Substitutions in a minibinder against a DUF4268 domain-containing protein

The binder covers a surface formed by two helical stretches of the target, where leucines and a tyrosine lie among asparagine, serine and lysine side chains. The target is a DUF4268 domain-containing protein from Bacillaceae, and the sequence here may be just one domain of it.

Target sequence: MREEKYVKLFLKAVSNKINAETDYTANYNGSRDYFVGYQFLKMNWRFVFVYKKYHHAELFIESYQTEFADKIQSVFDLYKANIELLVGHKLHIVPGLKNRSLIRLMIKLDYQDSELSLDERVEEYVGIFKKFKSSLELLFKFSD

Starting minibinder, 75 residues: DKEVKRLLAKIQANLEGAAKTKDPKVRKRHLKAAKKYVKEAEKEIKAMDNPPKKLLNAYKMQVELYEENIEEQEQ

Modelled complex:
Amino acid sequence: MREEKYVKLFLKAVSNKINAETDYTANYNGSRDYFVGYQFLKMNWRFVFVYKKYHHAELFIESYQTEFADKIQSVFDLYKANIELLVGHKLHIVPGLKNRSLIRLMIKLDYQDSELSLDERVEEYVGIFKKFKSSLELLFKFSD
Amino acid sequence: DKEVKRLLAKIQANLEGAAKTKDPKVRKRHLKAAKKYVKEAEKEIKAMDNPPKKLLNAYKMQVELYEENIEEQEQ
């Protein structure tokens, strides 16, 4: 299977599974190696889902606003170890994308030498997303 | 807050040990120790003398995340 097709199949399956299995909405339009979900926790945070041709996957949360970027930094400074235990992967602070965000809180997955099928990778990736999302919800509960 | 940090580190180490082992007996021992240190950490946090609110809340949230991890590993 061509790598471009694999990337799009992976991200479409992730989008479908997230929308079917969680209260979070994130729609893949089929044109890029990433897609962006809806606003998370009414803090102008958004999850971003990435799968590259070299089977490098990323999952991160970002914000355009300075106040929410400081909160992302605080999550890393205070809860890095807790979240890493829950998700089973390292948590990274990464510089924001130009004209988009100040900072990103990221989980990286390397599937290059993985024996997992596409469906198994989707299952693992979405499972990690659910744990990451749940930990952030616990940390930043809002009363409306 | 040196004692709180020490107790949190002990919880972390036991949960790492539980996650790493394939032996059910070793996992159960680690989870039991983690639960013990959670209770000790909760007592020590409650006993803090006039702590900054942000620090107090951070310690409470760290313990809650550890409790969630313990529950997940026991499933």

In the starting model, the binder's third helix runs from target Leu78 and Tyr79, past Asn82 and Leu86, to Lys131, while its first helix meets target Leu85. All structures and outcomes here are computed rather than measured, with each substitution judged by how its predicted interface fares. Every mutant is compared with its parent, the best design up to that point.

1. Tyr66Gln is expected to hurt. In the parent, this tyrosine on the binder's third helix rests against target Asn82 and Leu85; with glutamine, the binder has no reliable placement on the target. A plausible reading is that a flexible amide cannot cover a leucine as a flat ring does. Tyrosine stays.

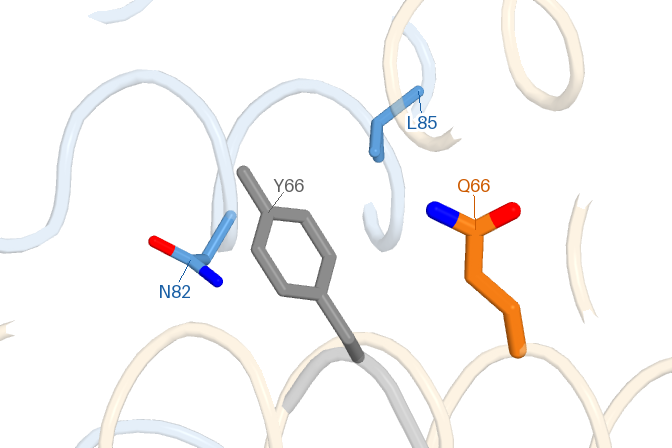
Tyr66Gln overlaid on the parent's pose, with the old side chain in gray, the new one in orange, and target Asn82 and Leu85 in blue. Each close-up shows one of several predicted models, with close polar atoms joined by dashes; the description keeps to bonds found in a majority of the models.

2. Gln12Phe, on the first helix, is also predicted to hurt. The parent's glutamine lies against target Leu85, whereas the mutant gives no trustworthy complex from which to read contacts. Phenylalanine is generally a good partner for leucine, so the difficulty may be the size or rigidity of the ring at this spot.

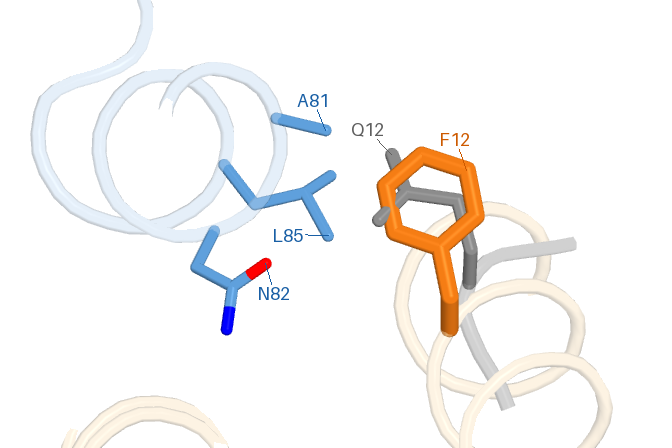
Gln12Phe with target Ala81, Asn82 and Leu85.

3. With Leu15Tyr, the design is expected to suffer. Binder Leu15, about a turn further along the first helix, makes a nonpolar contact with target Leu85. The tyrosine mutant cannot be positioned with confidence, perhaps because a longer, flatter side chain fits poorly where the two leucines met.

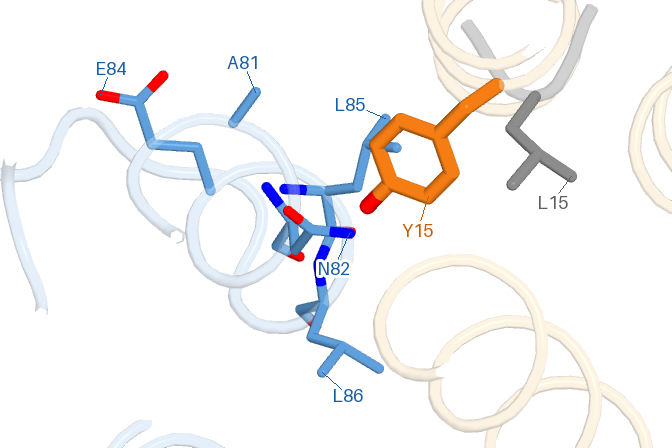
Leu15Tyr overlaid on the parent's pose, near target Ala81, Asn82, Glu84, Leu85 and Leu86.

4. Gln62Ile is expected to do harm. On the third helix, the parent's Gln62 hydrogen-bonds to the backbone of target Leu78 and lies against Tyr79 and Asn82, while its own backbone hydrogen-bonds to that asparagine. The mutant's arrangement is uncertain. Isoleucine has no side-chain group that can form a hydrogen bond, which may account for the setback.

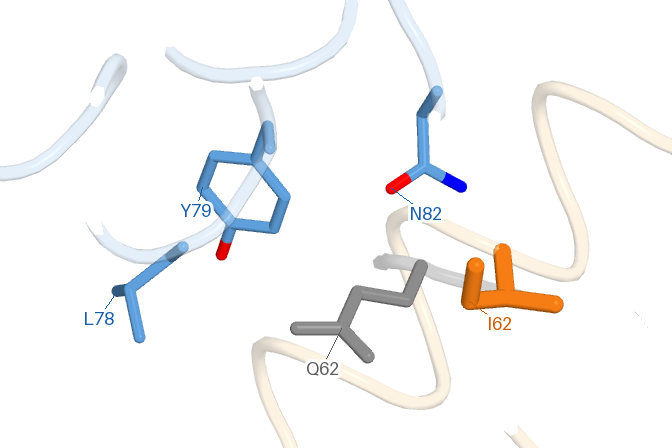
Gln62Ile overlaid on the parent's pose, with target Leu78, Tyr79 and Asn82.

5. Gln62Val is likewise predicted to hurt. No dependable model shows what replaces the glutamine's contacts with target Leu78, Tyr79 and Asn82. Valine is smaller than isoleucine, so excess bulk is an unlikely common cause. Both lack the amide and both branch at the beta carbon, a shape that helices accommodate less readily, and either feature could matter.

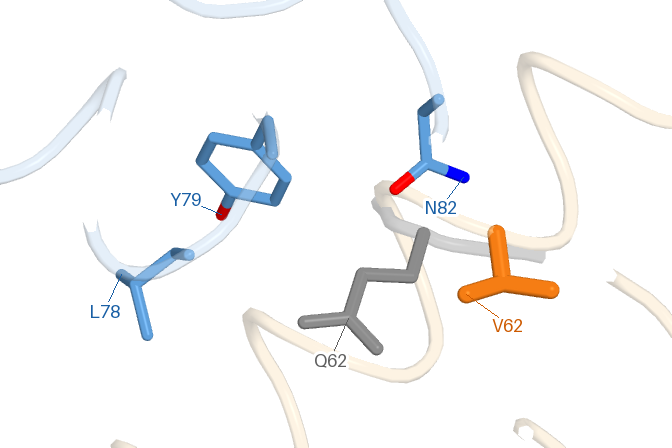
Gln62Val superimposed on the parent's pose, with target Leu78, Tyr79 and Asn82.

6. The prediction for Leu15Pro is that it hurts. The leucine that met target Leu85 is gone, and no convincing complex emerges. Proline lacks the backbone amide hydrogen that a helix uses for its internal bonding, so it may distort the first helix as well as give up the leucine's fit.

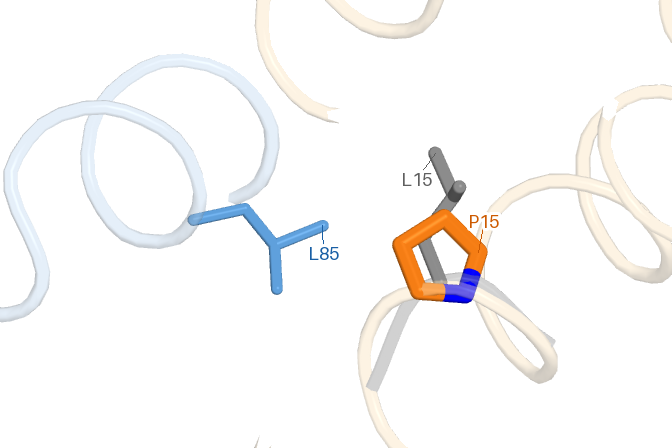
Leu15Pro beside target Leu85.

7. Ala58Phe is expected to set the design back. In the parent, this third-helix alanine sits against target Leu78; with phenylalanine, the binder's position becomes doubtful. Where a single methyl group already reaches the target, there may be little room for a ring.

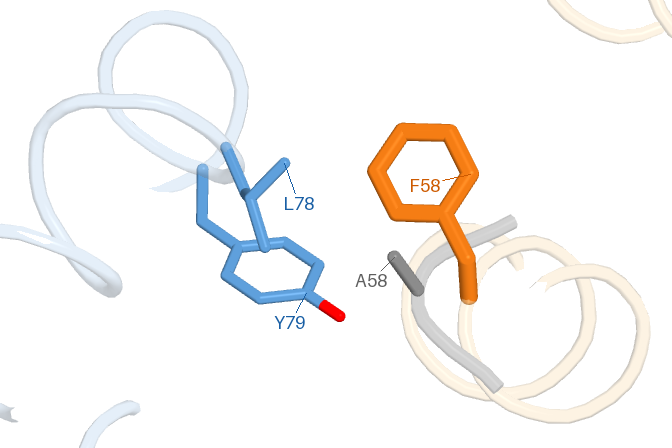
Ala58Phe with target Leu78 and Tyr79.

8. Asn57Asp is expected to make little difference. This third-helix residue only grazes target Tyr79, whether it is asparagine or aspartate. The two have similar shapes, and the new negative charge probably lies too far toward the edge of the interface to matter. The starting design remains the parent.

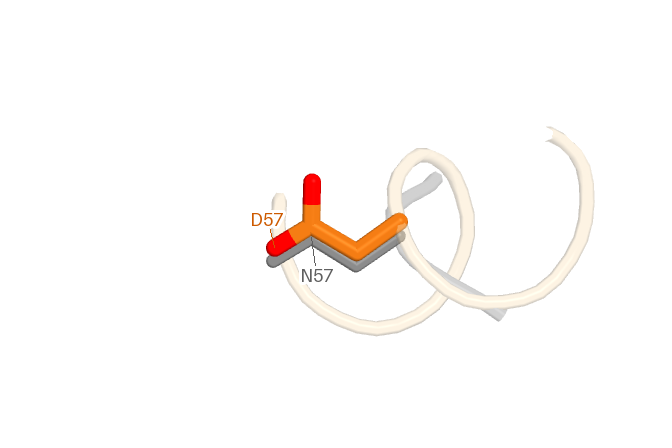
Asn57Asp, with no target residue close enough to be drawn.

9. Leu65Lys is predicted to hurt. Binder Leu65 lies at the middle of the third helix's contact face, among target Tyr79, Asn82, Ser135, Leu138 and Leu139. The lysine mutant finds no reliable seat. Burying a charge means stripping away its water, and these uncharged neighbours probably offer too little in return.

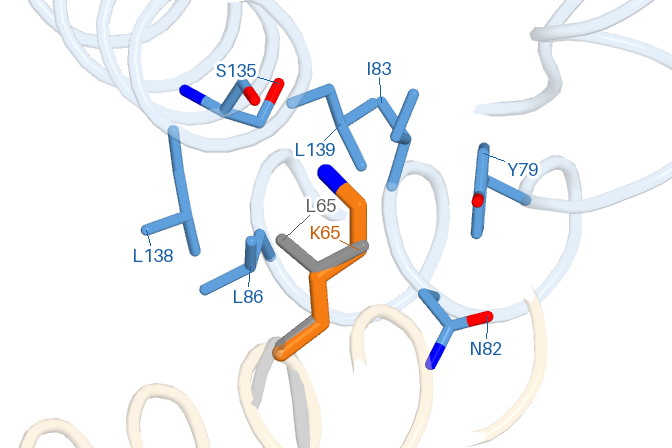
Leu65Lys overlaid on the parent's pose, among target Tyr79, Asn82, Ile83, Leu86, Ser135, Leu138 and Leu139.

10. Glu64Lys is expected to help. The glutamate, on the third helix, scarcely reaches target Leu138, whereas lysine lies against both Leu138 and Phe142. Elsewhere, binder Met61 gains contact with target Phe142, and binder Glu72 stops packing against target Lys131. Lysine's long hydrocarbon stem may cover nonpolar surface while its charged tip stays in water. This mutant becomes the parent.

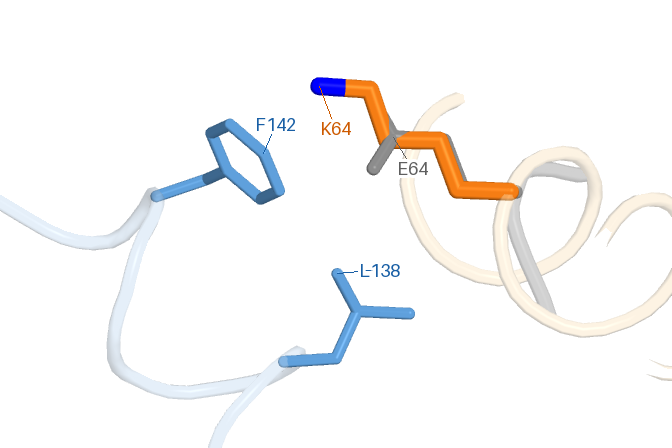
Glu64Lys with target Leu138 and Phe142.

11. Tyr66Trp is expected to hurt badly. The parent's tyrosine still contacts target Asn82 and Leu85, but tryptophan leaves the complex poorly defined. Since both the smaller glutamine and this larger aromatic fall short, the position seems to depend on tyrosine's particular size and shape.

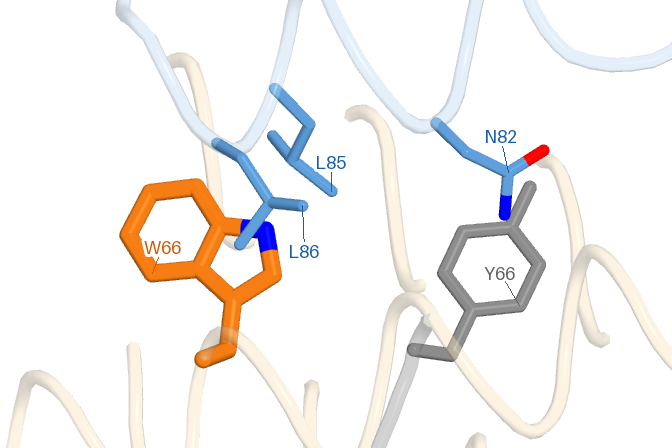
Tyr66Trp overlaid on the parent's pose, with target Asn82, Leu85 and Leu86.

12. Glu72Phe is predicted to help greatly. Near the end of the third helix, the parent's glutamate only brushes target Leu86 and Lys131, although it formed a salt bridge with that lysine in the starting design. Phenylalanine settles against target Leu86, Lys131 and Ser134, and its ring probably suits the leucine and the lysine's hydrocarbon stem. Binder Glu68 also gains contact with target Ser134, while binder Asn69 loses its hydrogen bond to the backbone of target Leu85. The new parent carries Lys64 and Phe72.

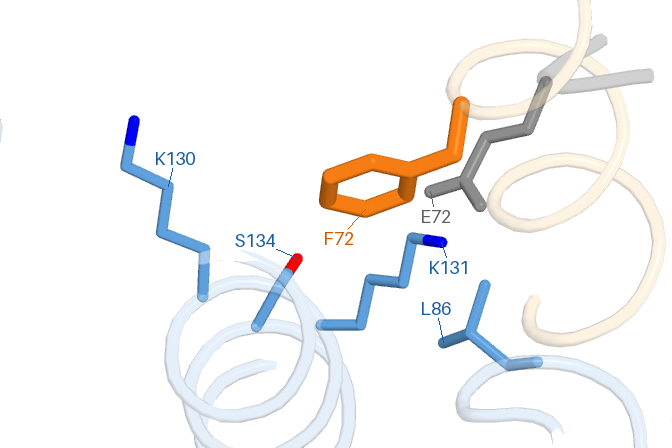
Glu72Phe with target Leu86, Lys130, Lys131 and Ser134.

13. Serious harm is expected from Leu65Ala. In this parent, the leucine touches target Tyr79, Asn82, Ser135 and Leu138; with alanine, no credible placement is found. Alanine is uncharged and favors helices, so the likely problem is empty space. Together with the lysine mutant, this suggests a need for both volume and nonpolar character.

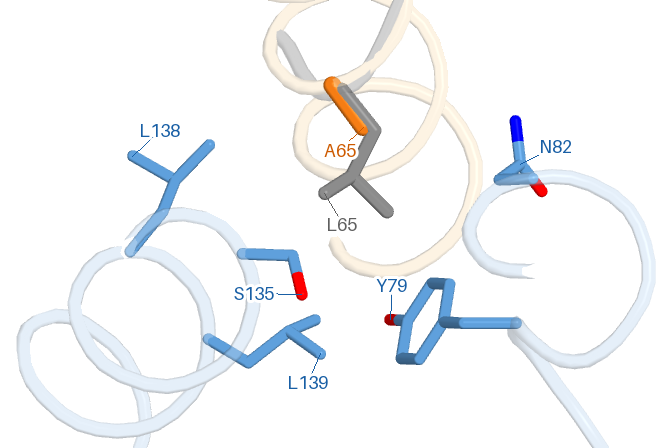
Leu65Ala overlaid on the parent's pose, among target Tyr79, Asn82, Ser135, Leu138 and Leu139.

14. Leu15Lys is predicted to hurt severely. The parent's contact with target Leu85 gives way to a complex too uncertain to interpret. Lysine is flexible and charged, and like tyrosine and proline it presumably fails to reproduce leucine's compact nonpolar fit.

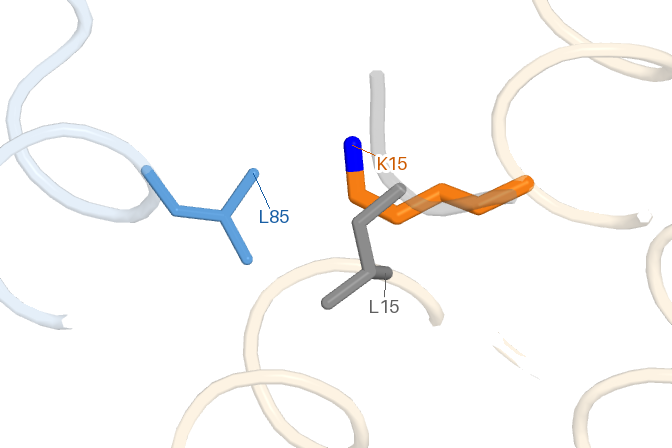
Leu15Lys beside target Leu85.

15. Lys64Phe is expected to hurt a great deal. Both side chains rest on target Leu138, so the visible differences lie elsewhere. Binder Leu65 loses contact with target Ser135, and binder Glu68 loses its packing and hydrogen bond with target Ser134. Meanwhile, binder Gln12 gains contact with target Leu85, and binder Asn69 regains its hydrogen bond to that residue's backbone. The rigid ring may shift how the helix sits, but these mixed changes do not clearly explain so large a drop. Lysine is kept.

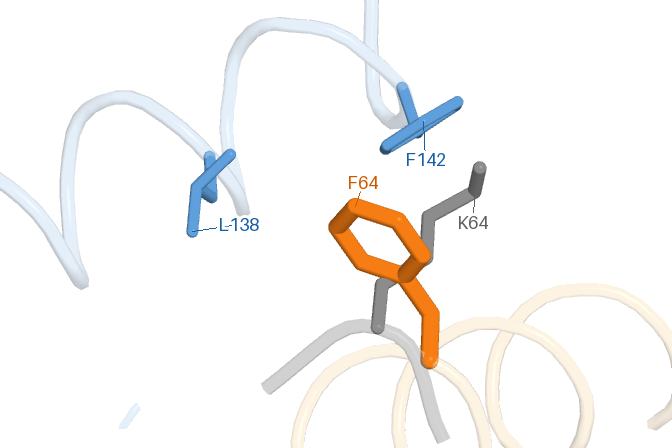
Lys64Phe with target Leu138 and Phe142.

16. Leu15Phe is expected to do substantial damage. Where leucine met target Leu85, phenylalanine yields no dependable picture of the interface. This replacement is fully nonpolar, so hydrophobicity alone appears insufficient. Leucine's shape is the simplest explanation for its advantage over tyrosine, proline, lysine and phenylalanine alike.

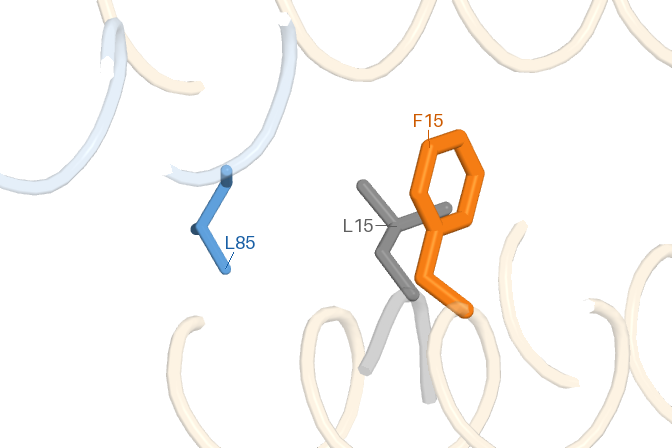
Leu15Phe beside target Leu85.

17. With Asn69Val, the design is predicted to suffer heavily. The parent's asparagine, on the third helix, contacts target Leu86, and valine touches both Leu85 and Leu86. Binder Gln12 and Leu65 gain contacts with target Leu85 and Leu139, respectively. However, binder Phe72 comes away from target Leu86 and Ser134, and binder Glu68 stops packing against that serine. The added contacts may come at the expense of more valuable ones near the helix end.

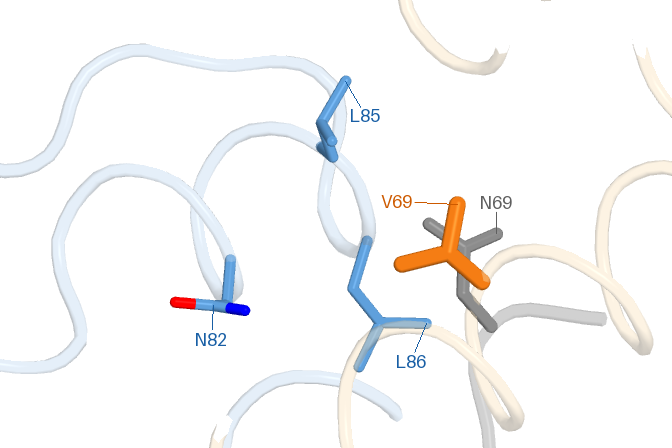
Asn69Val with target Asn82, Leu85 and Leu86.

18. Asn69Ile, too, is expected to hurt badly. Isoleucine reaches target Asn82 and Leu85 as well as the Leu86 that asparagine touched. Yet binder Met61, Tyr66 and Phe72 lose their contacts with target Leu138, Leu85 and Ser134, respectively. Both beta-branched replacements thus add local contact while loosening it elsewhere, which suggests that they disturb the seating of the helix. Asparagine stays.

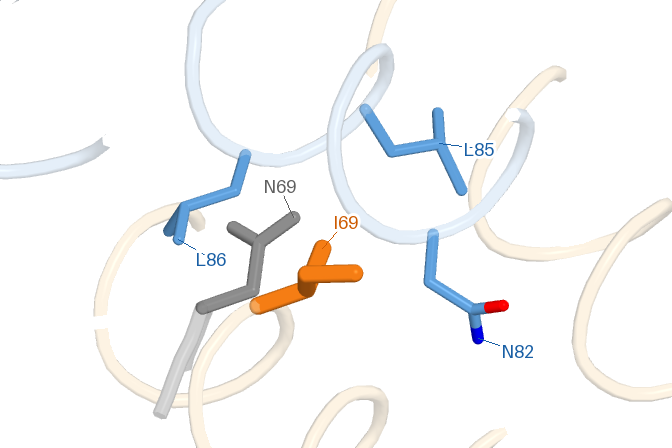
Asn69Ile with target Asn82, Leu85 and Leu86.

19. Glu68Leu is expected to help. The third-helix glutamate lies against target Ser134 and hydrogen-bonds to it. Leucine gives up that bond but keeps the contact and extends to target Leu86 and Ser135. Nonpolar cover for the target's leucine, with no charge to bury, is plausibly worth more than the lost bond. The substitution is carried forward.

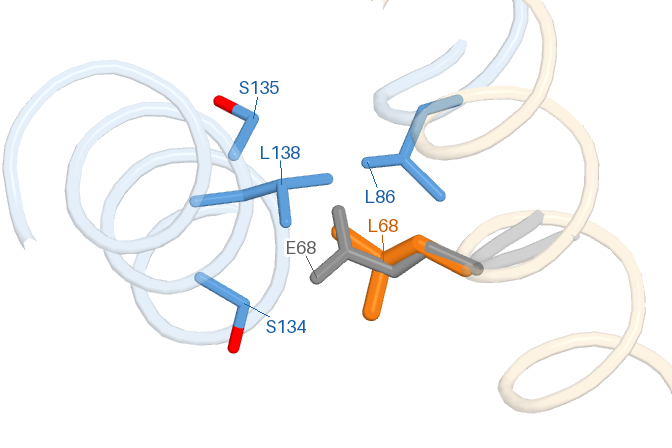
Glu68Leu with target Leu86, Ser134, Ser135 and Leu138.

The best design of the series combines Glu64Lys, Glu68Leu and Glu72Phe. It is predicted to be far better than the start, and its interface is modelled with confidence.

Final sequence: DKEVKRLLAKIQANLEGAAKTKDPKVRKRHLKAAKKYVKEAEKEIKAMDNPPKKLLNAYKMQVKLYELNIEFQEQ

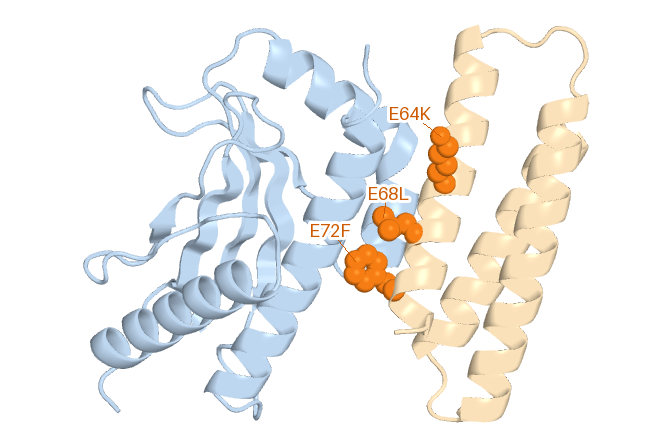
The whole final complex, with the target in pale blue, the binder in pale orange, and the side chains that differ from the start as orange spheres.

Against this target, the predictions favor a third helix with a largely nonpolar contact face. At its center, binder Leu65 sits among target Tyr79, Asn82, Ser135 and Leu138, and it appears to need both its bulk and its lack of charge. Binder Met61 covers target Tyr79, Leu138 and Leu139, though no mutant tests it. Toward the helix end, Phe72 and Leu68 are preferred to glutamates for covering target Leu86 and Ser134, with the phenylalanine giving the largest predicted gain. At binder position 64, beside target Leu138, lysine is favored over both glutamate and phenylalanine.

The predictions also favor keeping binder Leu15 and Tyr66 against target Leu85, where shape seems to matter, and retaining the polar Gln62 and Asn69. They argue against beta-branched nonpolar residues at binder positions 62 and 69, phenylalanine at 12 or 58, lysine or alanine at 65, glutamine or tryptophan at 66, and aromatic rings, lysine or proline at 15. Added hydrophobicity is therefore expected to help only at particular positions, apparently those where the new side chain can reach the target without unsettling the rest of the interface.